Redesigning a nanobody against a Fic/DOC family protein

The target was a Fic/DOC family protein from the Terrabacteria group, possibly a single domain of it. The site combined several helices with loop segments, presenting charged and nonpolar side chains.

Target sequence: MPENVTTDMARLIKKYHSLPLISFEDILDFHVQFERIHPFQDGNGRVGRLIMFKECLKHNHVPFIISDDMKYFYYRGLSKWGDQNDFLLDTCLSAQDRFKNYLEYFRIEY

Starting nanobody: DVQLQESGGGLVQAGGSLRLSCAASGSTLSRIDVGWWRQAPGKEREFVARIGPTGFRILADSVKGRFTISIDSAENTLALQMNRLKPEDTAVYYCFAIEDDVYWGQGTQVTVSS

On the target, the loop from Leu19 to Ser23 lay between a basic stretch (Arg11, Lys14, Lys15) and an acidic one (Glu25, Asp26, Asp29), with Trp81, Asn85 and Leu89 nearby. Numbering runs sequentially along each chain, without an antibody scheme. All structures and binding effects here were computed, and none was measured. Each round altered the current lead, the best design up to then. Substituted residues always belong to the nanobody, and the residues they touch belong to the target.

Round 1. We begin with Arg50→Tyr + Asp101→Trp. Arg50, in CDR2, lay against Leu19 and Pro20, hydrogen-bonded to the Leu21 backbone and formed a salt bridge with Asp26; Asp101, in CDR3, paired with Lys14. What this variant did to predicted binding, relative to the starting design, was reduce it sharply. No reliable bound arrangement emerged, perhaps because neutral aromatic rings could replace neither charge pair.

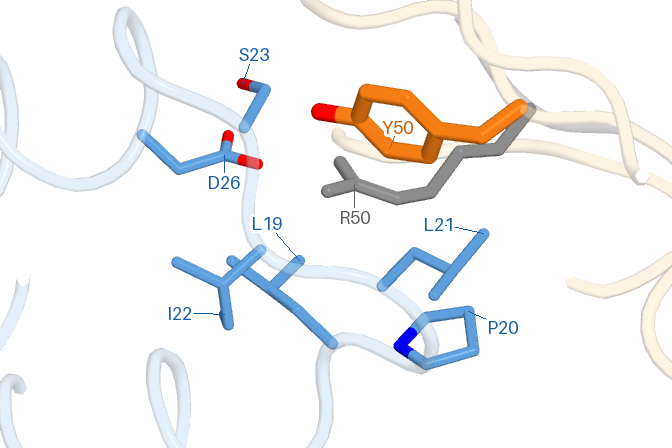
Arg50→Tyr, overlaid on the earlier pose near target Leu19, Pro20, Leu21 and Asp26, with the old side chain gray, the new one orange and target residues blue. In every panel, a dashed line is a polar contact in that particular model; some don't hold up in repeat predictions, and the text doesn't count them.

Round 2. Next came Thr54→Val + Glu99→Asp. Thr54, in CDR2, only grazed Trp81 and Asn85, as Glu99, in CDR3, did Lys15. One would expect this variant to bind more tightly than the starting design, and it became the current lead. Val54 rested on Trp81 and made a backbone hydrogen bond to Asn85, while Asp99 stayed marginal. The nanobody's Phe56 and Ile58 left Ser23, and Phe56 gained Trp81 and Leu89. Better nonpolar packing seemed the likely reason, though neither substitution was tested alone.

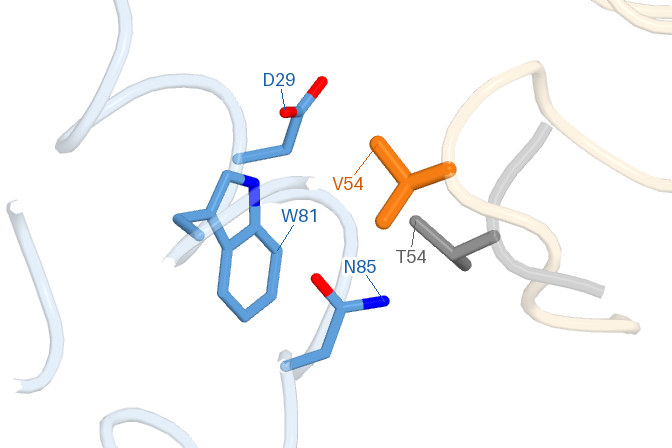
Thr54→Val beside target Asp29, Trp81 and Asn85.

Round 3. Asp33→Ser changed a CDR1 residue that paired with Lys15 and touched Leu19, but also sat near the like-charged Asp26. Relative to the current lead, it weakened the predicted association. Ser33 hardly reached Leu19 and had no salt bridge, suggesting that those contacts had outweighed any repulsion from Asp26.

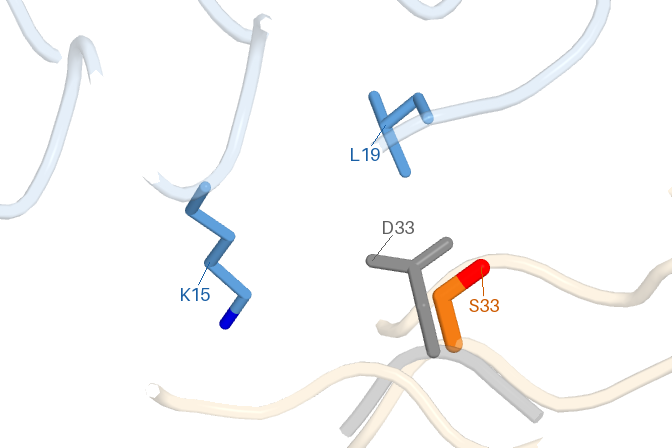
Asp33→Ser beside target Lys15 and Leu19.

Round 4. In Ile58→Glu + Asp99→Ala, the isoleucine, in CDR2, had rested on Leu21, and the aspartate had brushed Lys15. What the pair did to modelled binding was cut it severely. The nanobody had no dependable placement. A carboxylate against a leucine was a plausible culprit, although Ala99 could have contributed.

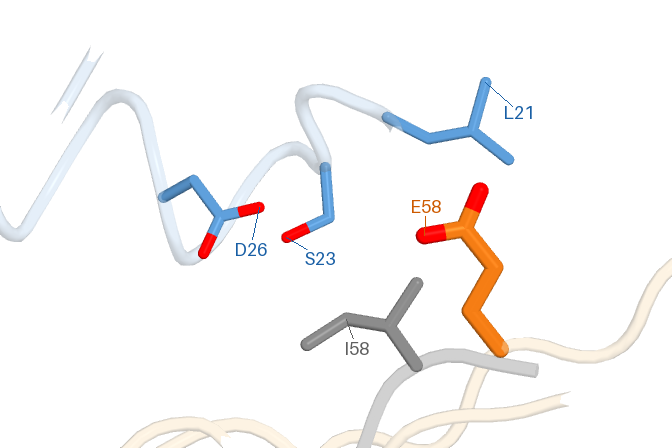
Ile58→Glu near target Leu21, Ser23 and Asp26.

Round 5. Asp33→Lys + Arg50→Leu replaced the partners of Lys15 and Asp26; in the current lead, Arg50 also bonded to the backbone of both Pro20 and Leu21. One would expect this variant to bind far more weakly. No convincing complex was found. Lys33 presumably faced a like charge in Lys15, and leucine could supply none of arginine's polar contacts.

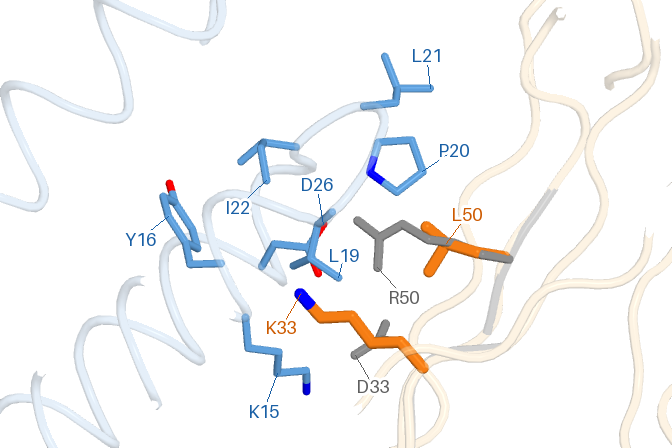
Asp33→Lys and Arg50→Leu, overlaid on the earlier pose near target Lys15, Leu19, Pro20, Leu21 and Asp26.

Round 6. Phe96→Leu changed a CDR3 ring that lay against Pro20. Relative to the current lead, it greatly weakened the computed association. Leu96 kept no consistent contact with the target. Proline packs well on aromatic faces, and the smaller leucine probably fell short of it.

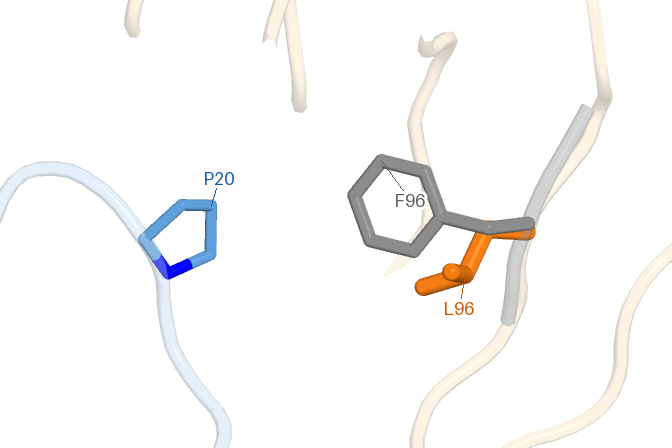
Phe96→Leu beside target Pro20.

Round 7. With Arg50→His, the residue that gripped the Leu19 to Leu21 segment and Asp26 was changed on its own. What this did to predicted binding was lower it drastically, leaving no trustworthy pose. Histidine is shorter and mostly uncharged, so it probably could not span backbone and carboxylate. Tyrosine and leucine would have lacked that ability too.

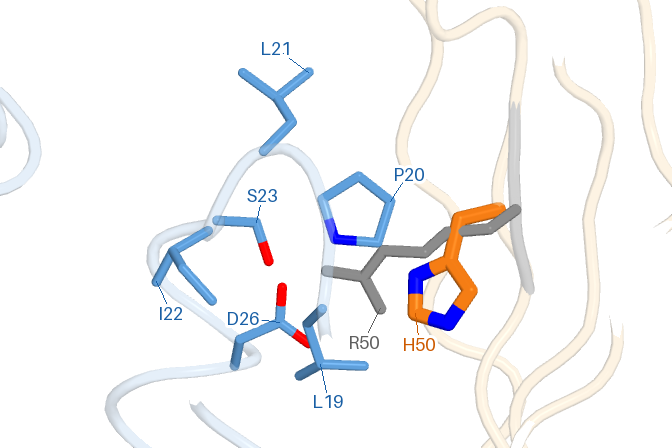
Arg50→His, overlaid on the earlier pose near target Leu19, Pro20, Leu21 and Asp26.

Round 8. Val54→Thr + Ile58→Leu altered the residues on Trp81 and Asn85 and on Leu21, respectively. One would expect this variant to bind much more weakly than the current lead. Thr54 only skimmed its partners, while Leu58 touched Leu21 and Ser23. The nanobody's Phe56 traded Trp81 and Leu89 for Ser23, and its Arg50 lost the bond to Pro20. This looked like an undoing of round 2, though leucine's different branching may have added to the cost.

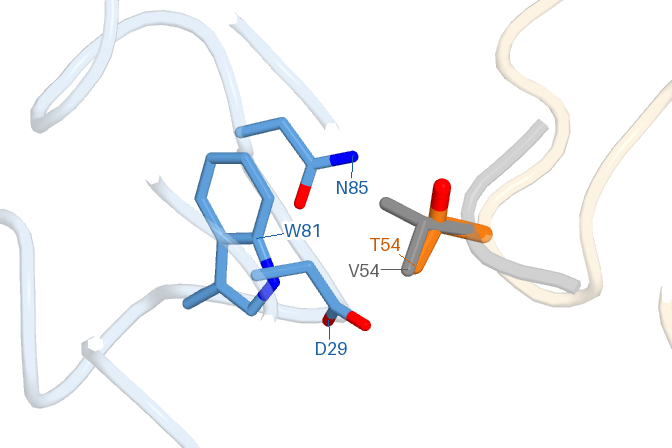
Val54→Thr beside target Asp29, Trp81 and Asn85.

Round 9. Ile58→Val + Leu59→Phe involved CDR2 neighbors, the first seated on Leu21 and the second barely reaching it. Relative to the current lead, the pair strengthened the predicted association, and both were carried forward. Val58 still sat on Leu21 and Phe59 remained peripheral, so the contacts did not explain the gain.

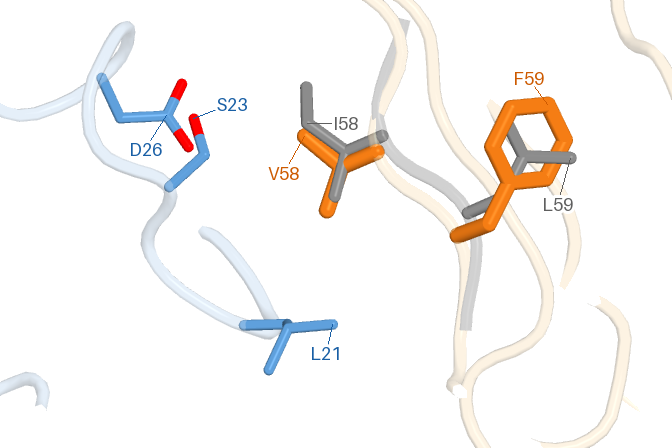
Ile58→Val and Leu59→Phe near target Leu21, Ser23 and Asp26.

Round 10. Then came Val54→Asn + Phe56→Met. Val54 met Trp81 and Asn85, and Phe56, also in CDR2, spread across Glu25, Trp81, Asn85 and Leu89. What the variant did to computed binding was reduce it steeply. Asn54 only brushed Trp81, Gly82 and Asn85, and Met56 retained just Glu25 and Trp81. A polar amide and a flexible chain apparently covered this patch poorly.

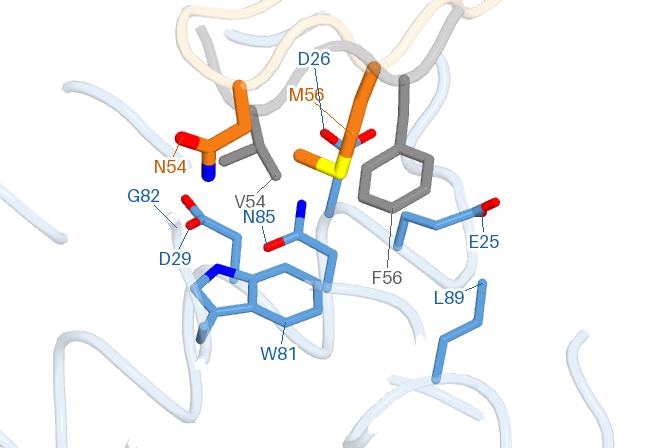
Val54→Asn and Phe56→Met near target Glu25, Trp81, Gly82, Asn85 and Leu89.

Round 11. Pro53→Ala + Asp99→Pro changed CDR2 and CDR3 residues that each just grazed Lys15. One would expect this variant to bind about as tightly as the current lead, which stayed in place. Ala53 remained marginal and Pro99 had no lasting contact. The nanobody's Val54 gained Asp29, while its Asp100 gained packing on Arg11 but lost a backbone bond to Lys14. These small shifts may have cancelled.

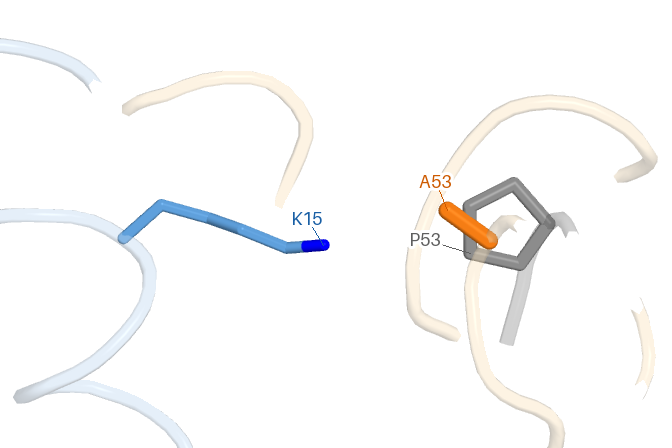
Pro53→Ala beside target Lys15.

Round 12. Phe56→Met now came alone, replacing the ring on Glu25, Trp81, Asn85 and Leu89. Relative to the current lead, it weakened the modelled association. Met56 touched only Glu25, so the broad ring evidently mattered. The drop was smaller than in round 10, implying that Asn54 had carried a cost of its own.

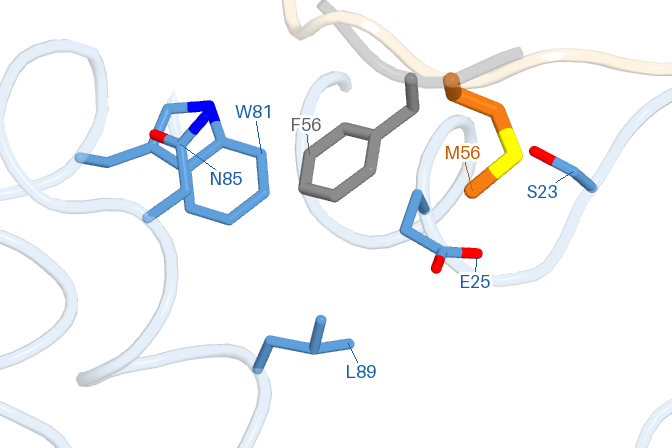
Phe56→Met near target Glu25, Trp81, Asn85 and Leu89.

Round 13. Val54→Leu lengthened the residue that lay on Trp81 and bonded through its backbone to Asn85. What it did to predicted binding was improve it, and this variant became the current lead. Leu54 stayed on Trp81 without the hydrogen bond. A larger nonpolar side chain may have fitted the indole better, consistent with the light contact made by threonine and asparagine.

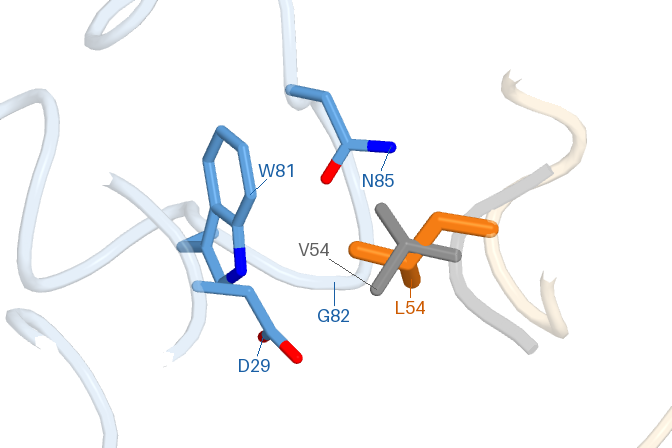
Val54→Leu near target Asp29, Trp81, Gly82 and Asn85.

Round 14. Arg50→Leu + Asp100→Trp replaced the arginine on the target's loop and Asp26, along with a CDR3 aspartate that paired with Arg11 and made a backbone bond to Lys14. One would expect this variant to bind far more weakly than the current lead. It found no credible pose. Losing Arg50 might have been enough, so the effect of Trp100 remained unknown.

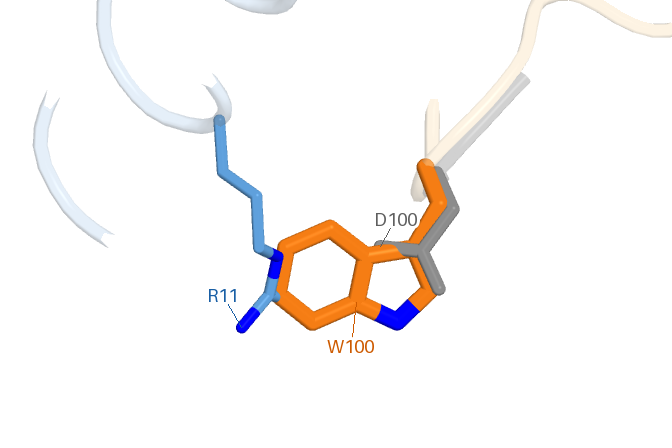
Asp100→Trp, overlaid on the earlier pose beside target Arg11.

Round 15. In Asp33→Thr + Phe56→His, the aspartate had engaged Lys15 and Leu19, and the ring had covered Glu25, Trp81 and Asn85. Relative to the current lead, the pair greatly weakened the predicted association. Thr33 kept Leu19 without the salt bridge, and His56 kept only Glu25. Both losses probably counted, echoing rounds 3 and 12.

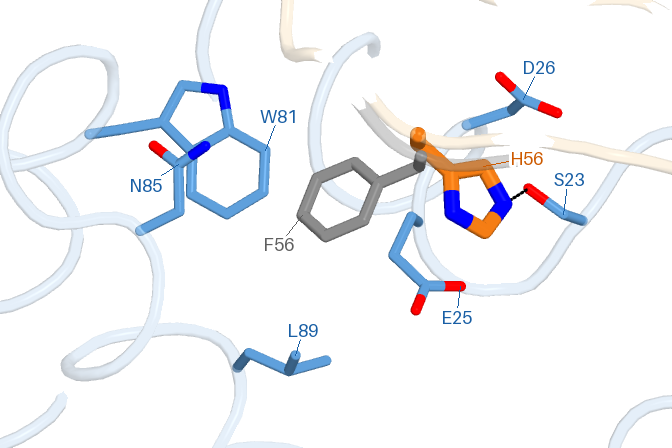
Phe56→His near target Glu25, Trp81, Asn85 and Leu89.

Round 16. Ile98→Glu changed a CDR3 residue nestled against Ser18 and Leu19. What it did to modelled binding was reduce it heavily, and no reliable complex formed. Despite the target's nearby lysines, this spot seemed to need a nonpolar group, since a carboxylate is costly to bury.

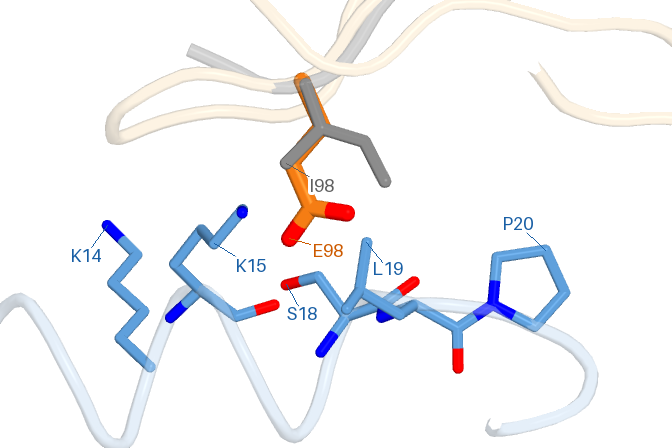
Ile98→Glu, overlaid on the earlier pose near target Lys14, Lys15, Ser18 and Leu19.

Round 17. Val58→Ser altered the side chain resting on Leu21. One would expect this variant to bind much more weakly than the current lead. Its placement on the target was uncertain. As with glutamate in round 4, a polar group probably made a poor partner for leucine.

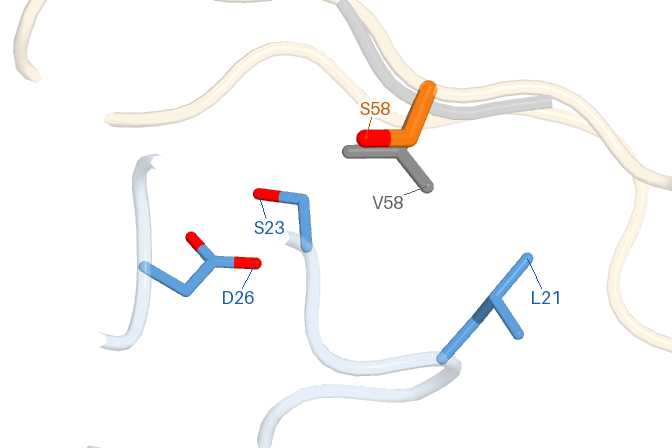
Val58→Ser near target Leu21, Ser23 and Asp26.

The best design overall came from round 13 and carried Thr54→Leu + Ile58→Val + Leu59→Phe + Glu99→Asp. It was predicted to bind far better than the starting nanobody, with a confidently modelled interface.

Final nanobody: DVQLQESGGGLVQAGGSLRLSCAASGSTLSRIDVGWWRQAPGKEREFVARIGPLGFRVFADSVKGRFTISIDSAENTLALQMNRLKPEDTAVYYCFAIDDDVYWGQGTQVTVSS

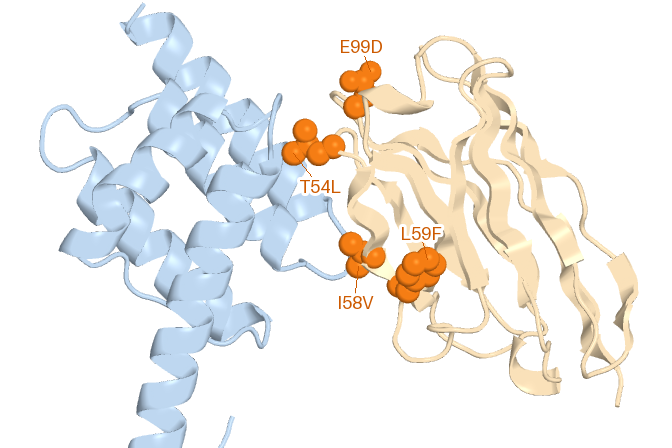
The final complex, with the target pale blue, the nanobody pale orange and side chains that differ from the start shown as orange spheres.

So what did this target want? The predictions favored a nonpolar cradle for its Leu19, Pro20 and Leu21, built from the nanobody's Ile98, Phe96 and Val58 and the untested framework residues Trp37 and Phe47. That meant an aromatic ring at 96 and compact, branched hydrocarbon at 58 and 98. Against the target's Trp81, they favored leucine at 54 beside phenylalanine at 56.

They also favored matched charges: Arg50 for the target's Asp26 and loop backbone, and Asp33 for its Lys15. The nanobody's Asp100 and Asp101 paired with Arg11 and Lys14, though neither was tested alone, while positions 53 and 99 appeared tolerant. The changes to avoid, by these predictions, were replacing Arg50, removing the charge at 33, giving up the phenyl rings at 56 or 96, and putting polar side chains at 54, 58 or 98.